User: The target is a sulfurtransferase from Thiotrichales, possibly one domain of it. The site is a patch of helices and adjoining loops, and the binder is an antibody Fv.

Target: MDNYNIDSEGFLLDFDSWDIKFCEHIADQEGILLSDKHFIIINFLREYYKKNHKSPAIRELVKSLKDKYGNEIGNSLFLQILFPVSPAVQAAKLAGLPKPKKCI

Starting design: VH: EVQLVESGAEVKKPGSSVKVSCKASGDSFSDLFISWVRQAPGQGLEWMGGIIIIFDFINYAQKFQGRVTITADESTSTAYMELSSLRSEDTAVYYCARELVELSDSGRLIFAMDVWGQGTTVTVSS VL: QSALTQPASVSGSLGQSVTISCTGSSSDIGRYGYVSWYQQHPGKAPNLMIYDTNRASGVSNRFSGSKSGNTASLTISGLQAEDEADYYCSSPYRNYPTVFGGGTKLTVL

A model of the two together, with the target as the first chain:
């Protein structure tokens, strides 16, 4: 756990240093019980970042997930159920992405 | 208005399984969030798990992980909870409950069990 | 896992007020949490009374919920005989699972 380079808010600074142990550690700190549905979002975000080199804001995240997985996954209520404090921010943190610039 | 009706009482032997049904009426079944709660005689309430039907999103309490299976059948508007490898300490009343879901003033989701089934008594005896 | 702590019993006289406490960690009640309150009469299913600080539909305004720090409170004013029951608090333990307190038996004297 101490081998991760993180910022003062707990976001991973080195995208490639991410692993499941980092994700589980952040989930515990955030009070999130990880499920298969969480990993669908987390894995999507890791591929998204490889292509776009940014963390999506909530509207873009919902739209992109809807386009790939349909309305059941690409749904703002469902994302808030999975990531209850701040969906786009918490999902990015768990995925080892930088903090989204347009939070809310 | 949502109503929940559970299946009848069951007497089971140790090592067997029980499957309790929870038939919903009065609202769209796919929109329901159903939780399962049990209560052993003279004891408190114990959450076992729940399902958000439209999302096929299922969570189990850690204590029951591996022994409990929660499913839903949209064609019959019925949720199910199956508990395997029964022991005498599994003797309890088993409730299903609908969770209301509300967004608080602070933007947080609030869950609460506002509609309950009548309860299903499961007795496990050797 | 965090546990919710309730007194085993409380009592009050007809017409008076009582308060039932529910204490948890900051992750249960403080920052993350809200508390719901359930009433259960013997042989009956629980009945939702309060969720966070809102009364459930049809619940008398004699029932109110509050929280301060890591403690939530259910206050019942104008005690009536039918208020004699078991009372459970509940809170999310993480983003979804629910944790119940051990329950409080209210005796109306």
């Amino acid at each position: 756990m101490d081998n991760y380079n993180i910022d003062s808010e707990g976001f991973l600074l080195d995208f490639d240093s991410w692993d499941i142990k980092f994700c589980e550690h952040i989930a515990d700190q955030e009070g999130i019980l990880l499920s298969d549905k969480h990993f669908i979002i987390i894995n999507f975000l890791r591929e998204y970042y490889k292509k776009n080199h940014k963390s999506p804001a909530i509207r873009e995240l919902v739209k992109s997930l809807k386009d790939k997985y349909g309305n059941e996954i690409g749904n703002s209520l469902f994302l808030q159920i999975l990531f209850p404090v701040s969906p786009a921010v918490q999902a990015a943190k768990l995925a080892g992405l930088p903090k989204p610039k347009k939070c809310i | 208005e949502v109503q929940l009706v559970e299946s009848g009482a069951e007497v089971k032997k140790p090592g067997s399984s029980v499957k309790v049904s929870c038939k919903a009426s009065g609202d769209s079944f796919s929109d329901l969030f159903i939780s399962w709660v049990r209560q052993a005689p003279g004891q408190g309430l114990e959450w076992m798990g729940g399902i958000i039907i439209i999302f096929d999103f299922i969570n189990y309490a850690q204590k029951f992980q591996g022994r409990v299976t929660i499913t839903a059948d949209e064609s019959t508007s019925t949720a199910y909870m199956e508990l395997s490898s029964l022991r005498s300490e599994d003797t309890a009343v088993y409730y299903c409950a609908r969770e209301l879901v509300e967004l608080s003033d602070s933007g947080r989701l609030i869950f609460a069990m506002d509609v309950w089934g009548q309860g299903t008594t499961v007795t496990v005896s050797s | 896992q965090s546990a919710l702590t309730q007194p085993a019993s409380v009592s009050g006289s007809l017409g008076q007020s009582v308060t039932i406490s529910c204490t948890g960690s900051s992750s249960d009640i403080g920052r993350y949490g809200y508390v719901s309150w359930y009433q259960q009469h013997p042989g009956k299913a629980p009945n939702l009374m309060i969720y966070d600080t809102n009364r459930a539909s049809g619940v008398s305004n004699r029932f109110s919920g509050s929280k301060s720090g890591n403690t939530a409170s259910l206050t019942i004013s104008g005690l009536q005989a039918e208020d004699e029951a078991d009372y459970y608090c509940s809170s999310p333990y993480r983003n979804y699972p629910t944790v119940f307190g051990g329950g409080t038996k209210l005796t109306v004297l």

How should I read the results?

Model: All structures and binding effects here are model predictions, so experiments might show something different. Numbering is sequential along each chain. Binder residues are labelled VH or VL, and the rest are the target's. Each variant is built on the running best and compared with it.

User: VH I52 touches I81, while VH F57 lies against K37, F78, I81 and L82. What is the binding consequence of VH I52F with VH F57N, both in CDR-H2?

Model: Greatly reduced predicted binding, so the starting design stays. No reliable pose emerges. Small, polar asparagine probably covers this hydrophobic patch poorly, though either mutation could be responsible.

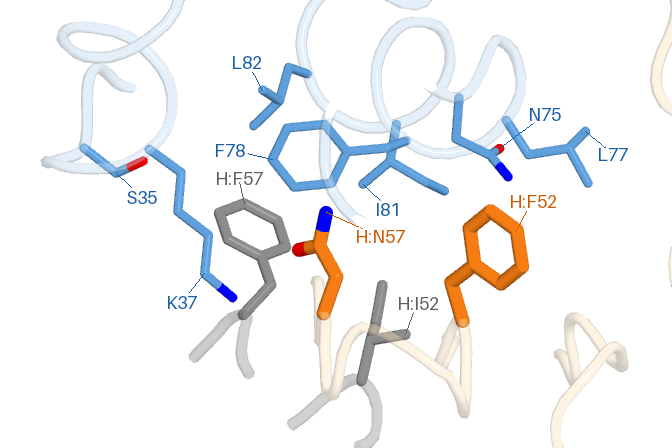
VH I52F and VH F57N near K37, F78, I81 and L82, with old side chains gray, new ones orange and target residues blue. These views use one predicted model apiece and draw its polar contacts as dashes; the text follows the consensus of the predictions, so the two can differ.

User: VH I54 grazes E72, and VH L103 in CDR-H3 grazes Q80. Would VH I54N with VH L103R lose grip?

Model: No, its predicted grip tightens, making it the running best. VH R103 hydrogen-bonds to Q80, while VH N54 still only brushes E72. Polar side chains may suit these polar neighbours, but neither mutation can be credited alone.

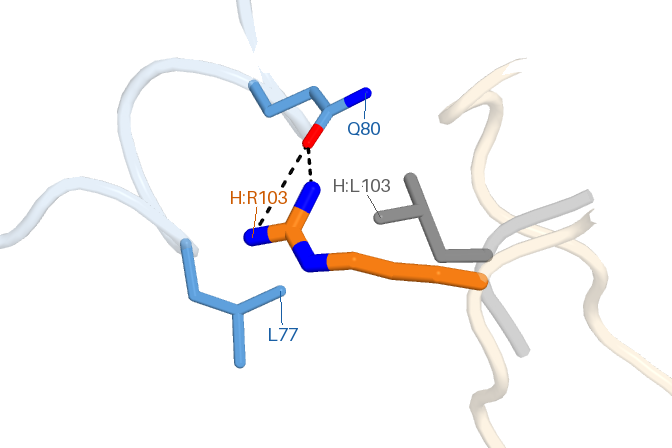
VH L103R beside L77 and Q80.

User: VL Y96 in CDR-L3 rests on L33. Is VL Y96N, with the reversal VH N54I near E72, a gain or a loss?

Model: A predicted loss, so neither is kept. VL N96 has no stable contact, and VH F55 leaves E72, which VH I54 just grazes. The lost packing may explain it.

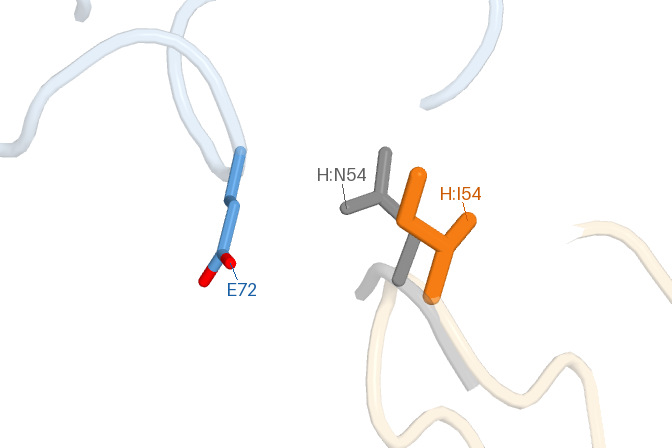
VH N54I beside E72.

User: With VH I52L alone, at the contact with I81, does the binder become less sticky?

Model: No, it is predicted to be stickier, and the mutation is kept. Leucine still meets I81, where VH F111 replaces VH F55, although VH D56 nears the like-charged E72. Leucine's different branching may let its neighbours settle better.

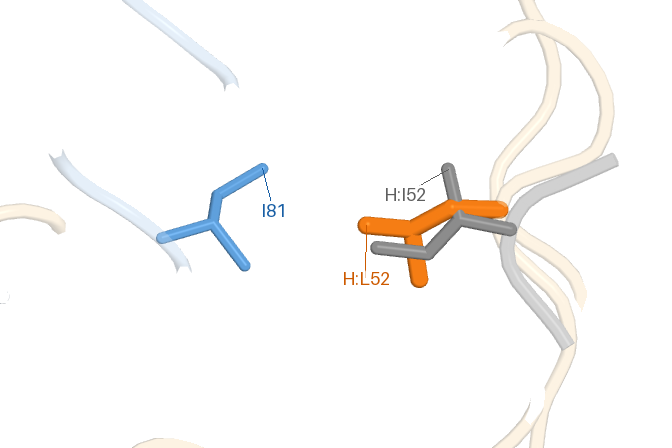
VH I52L beside I81.

User: Neither VH L100 in CDR-H3 nor VL V35 in CDR-L1 steadily touches the target. Is binding lower or higher after VH L100R with VL V35L?

Model: Much lower in the prediction, so both are dropped. There is no dependable pose, and the contacts don't explain why.

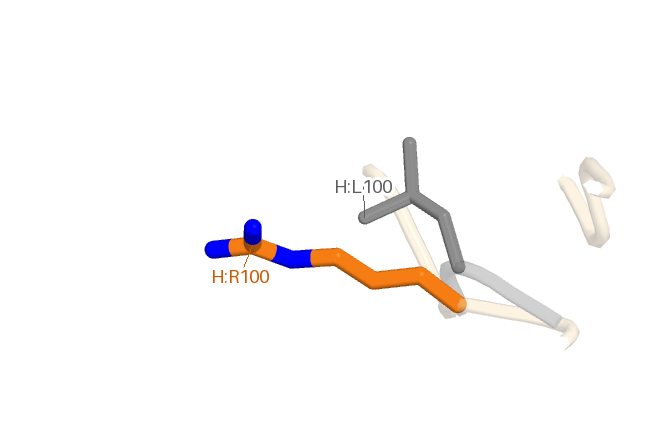
VH L100R, with the variant laid onto the earlier design's pose.

User: VH F57 covers K37, F78, I81 and L82, while VL V35 and VL Y96 currently lack stable contacts. What do VH F57Y, VL V35L and VL Y96I do to binding?

Model: They enhance predicted binding, and all three carry forward. Tyrosine keeps the ring and its four partners. Neither VL replacement engages steadily, but VL R31 gains a hydrogen bond to Q29's backbone and VL N95 meets I32, so the benefit may be indirect. Tolerance of VL V35L here casts suspicion on VH L100R earlier.

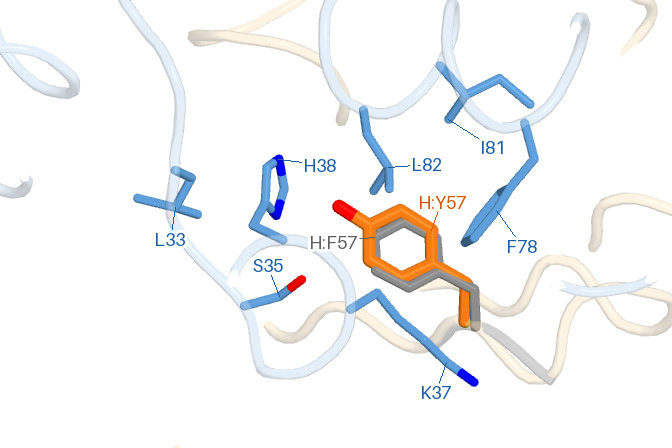
VH F57Y near K37, H38, F78, I81 and L82.

User: VH L109 nestles against L77, Q80 and I81. VL R31 touches E30 and hydrogen-bonds to the Q29 and E30 backbones. Would VH L109W with VL R31H lose grip?

Model: Yes, its modelled grip loosens sharply, so neither stays. Tryptophan hydrogen-bonds to S76 and, through backbone, to Q80, but leaves I81. VL H31 holds no steady contact, and VH R103 and VH G107 lose their Q80 bonds. The bulky ring may displace CDR-H3, while histidine may lack arginine's reach.

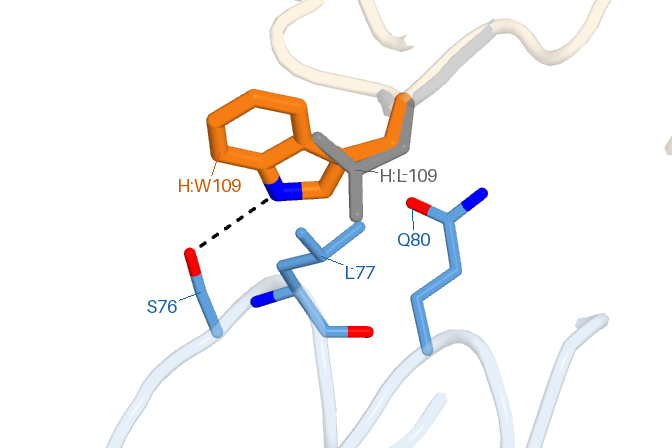
VH L109W near S76, L77 and Q80, with the old binder laid onto the new pose.

User: VH L52 touches I81, and VH E102 has no lasting contact. Is VH L52I with VH E102L a gain or a loss?

Model: A large predicted loss, with no trustworthy pose, and both are discarded. Undoing the helpful leucine probably contributes, but the glutamate's role is unresolved.

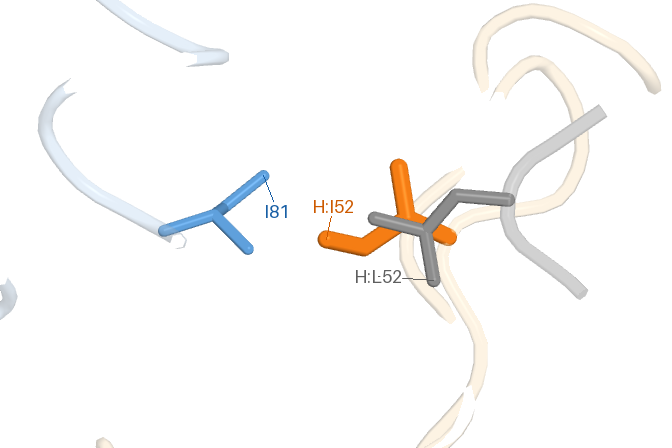
VH L52I beside I81.

User: VH D114 in CDR-H3 and VL P97 in CDR-L3 currently make no steady contact. Does VH D114S with VL P97L make the binder less sticky?

Model: No, it is computed to be stickier and becomes the running best. VH S114 stays uninvolved, VL L97 brushes L33, and VL N95 shifts its packing from I32 and P84 to L33. Removing proline may relax the loop, but neither mutation is isolated.

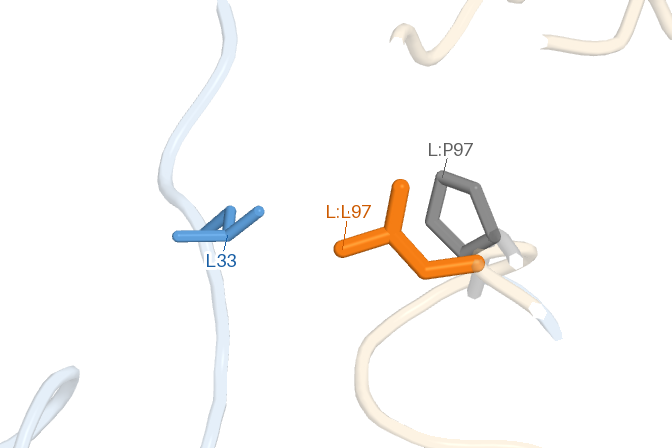
VL P97L beside L33.

User: VH R103 hydrogen-bonds to Q80, and VL Y32 leans on P84. Is binding lower or higher after VH R103L with VL Y32L?

Model: Neither; predicted binding is essentially the same, and the running best stands. VH L103 merely grazes Q80, VL L32 has no stable partner, and VL R31 loses its E30 bond. These contacts seem dispensable here.

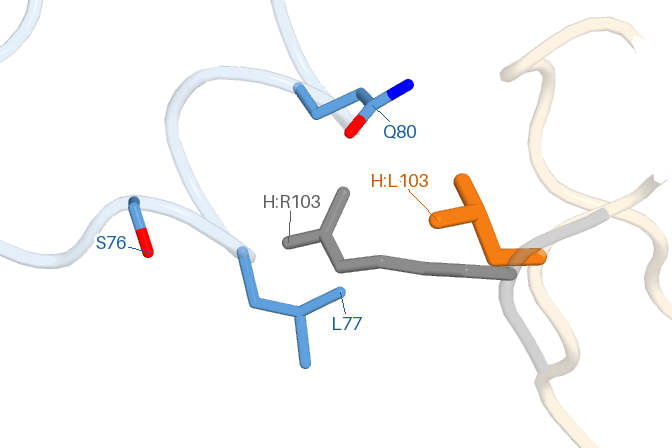
VH R103L near S76, L77 and Q80.

User: What is the consequence of VH L52F alone, where leucine meets I81?

Model: Predicted binding is about unaltered, so leucine stays. Phenylalanine also touches I81, and VH F55 gains L77 and I81, while VL N95 stops packing against L33. A ring apparently fits, pointing to VH F57N as the first variant's likelier problem.

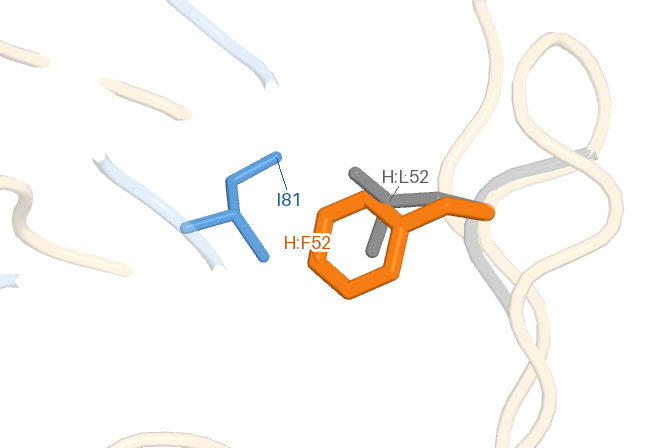
VH L52F beside I81.

User: VH Y57 covers H38, F78, I81 and L82. VL R94 forms a salt bridge with D28 and touches G31. Would VH Y57A with VL R94P lose grip?

Model: Yes, its predicted grip loosens greatly, and neither is retained. No convincing pose remains. Alanine removes the ring, while proline removes the charge and constrains the backbone, so both could contribute.

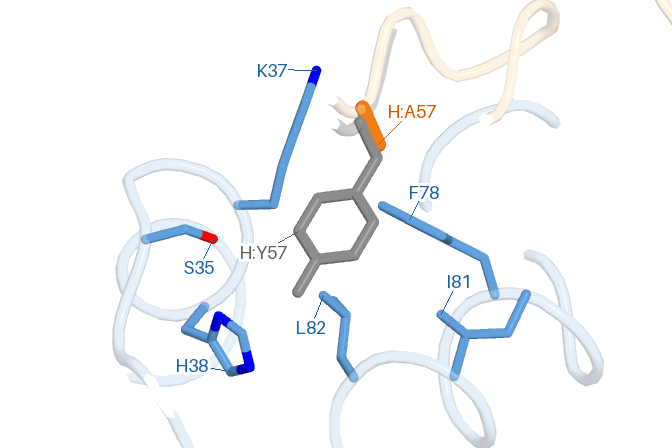
VH Y57A near H38, F78, I81 and L82, laid onto the earlier design's pose.

User: VH L52 meets I81, and VH G107 makes a backbone hydrogen bond to Q80. VH F55 makes one to K37 and touches E72, N75 and F78. Are VH L52F, VH F55Y and VH G107H together a gain or a loss?

Model: Neither, by prediction, so the running best holds. Both backbone bonds persist, plausibly because they need no particular side chain. VH Y55 joins VH F52 on I81 and hydrogen-bonds to N75, without evident net benefit.

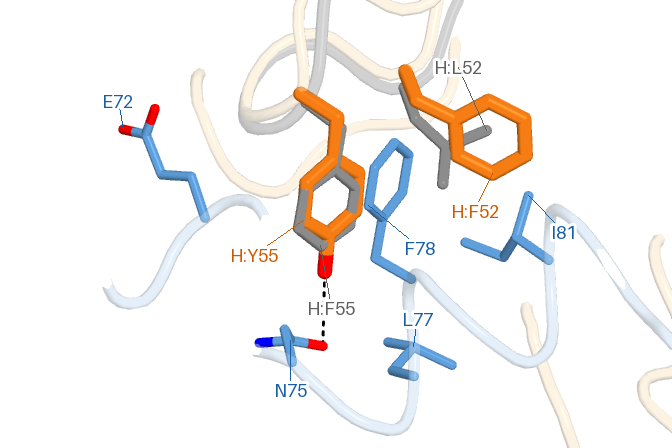
VH F55Y and VH L52F near E72, N75, F78 and I81.

User: VH L109 sits against L77, Q80 and I81, while VL R31 touches G31 and hydrogen-bonds to E30's backbone. With VH L109D and VL R31Y, does the binder become less sticky?

Model: Yes, it is predicted to be far less sticky, so both are left behind. The variant cannot be placed reliably on the target. Aspartate probably suits the hydrophobic L77 and I81 poorly, and tyrosine removes a positive charge near the acidic E30, but their effects cannot be separated.

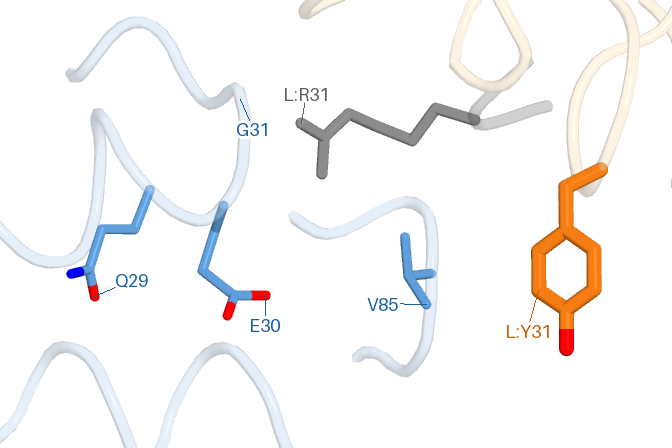
VL R31Y near Q29, E30, G31 and V85, with the variant laid onto the earlier design's pose.

User: VH N54 grazes E72, VH Y57 covers the patch around F78, and VL L97 brushes L33. Is binding lower or higher after VH N54I, VH Y57F and VL L97E?

Model: Lower, as modelled, so none is adopted. VH I54 still grazes E72, VH F57 trades H38 for K37, and VL E97 lacks a steady contact. VL R94 loses its D28 salt bridge, perhaps disturbed by the added negative charge, though the reversals may also matter.

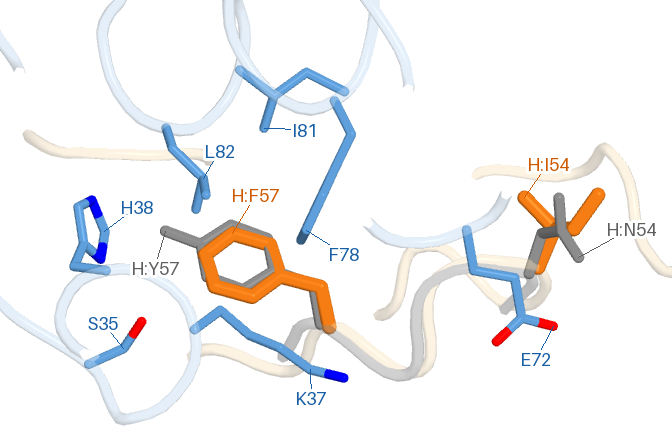
VH Y57F and VH N54I near K37, H38, E72, F78, I81 and L82.

User: Which design is best overall?

Model: The one carrying VH I52L, I54N, F57Y, L103R and D114S with VL V35L, Y96I and P97L. Its predicted binding is far better than the starting design's, and its interface is confidently modelled.

Final design: VH: EVQLVESGAEVKKPGSSVKVSCKASGDSFSDLFISWVRQAPGQGLEWMGGILINFDYINYAQKFQGRVTITADESTSTAYMELSSLRSEDTAVYYCARELVERSDSGRLIFAMSVWGQGTTVTVSS VL: QSALTQPASVSGSLGQSVTISCTGSSSDIGRYGYLSWYQQHPGKAPNLMIYDTNRASGVSNRFSGSKSGNTASLTISGLQAEDEADYYCSSPYRNILTVFGGGTKLTVL

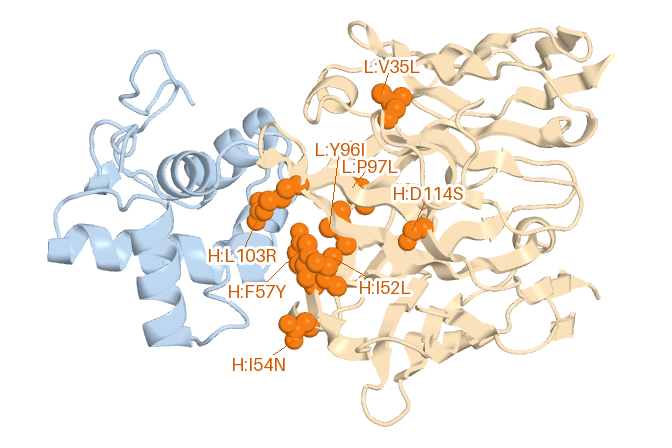
The final complex, with the target pale blue, the binder pale orange and side chains that differ from the start as orange spheres.

User: What does this target want from a binder?

Model: The predictions favor hydrophobic cover around L77, F78, I81 and L82: leucine or phenylalanine at VH 52, aromatic rings at VH 55 and VH 57, and leucine at VH 109. Beside that patch, they favor VL R94 pairing with D28, and VL R31 and VL N95 reaching the target's backbone. Asparagine appears preferable at VH 54, while VH 103, VH 107 and VL 32 seem more forgiving.

They argue against small residues at VH 57, tryptophan or aspartate at VH 109, replacing either of those VL arginines, and adding charge at VH 100 or VL 97. Only VH 52 is mutated alone, so the other preferences are inferred from combinations.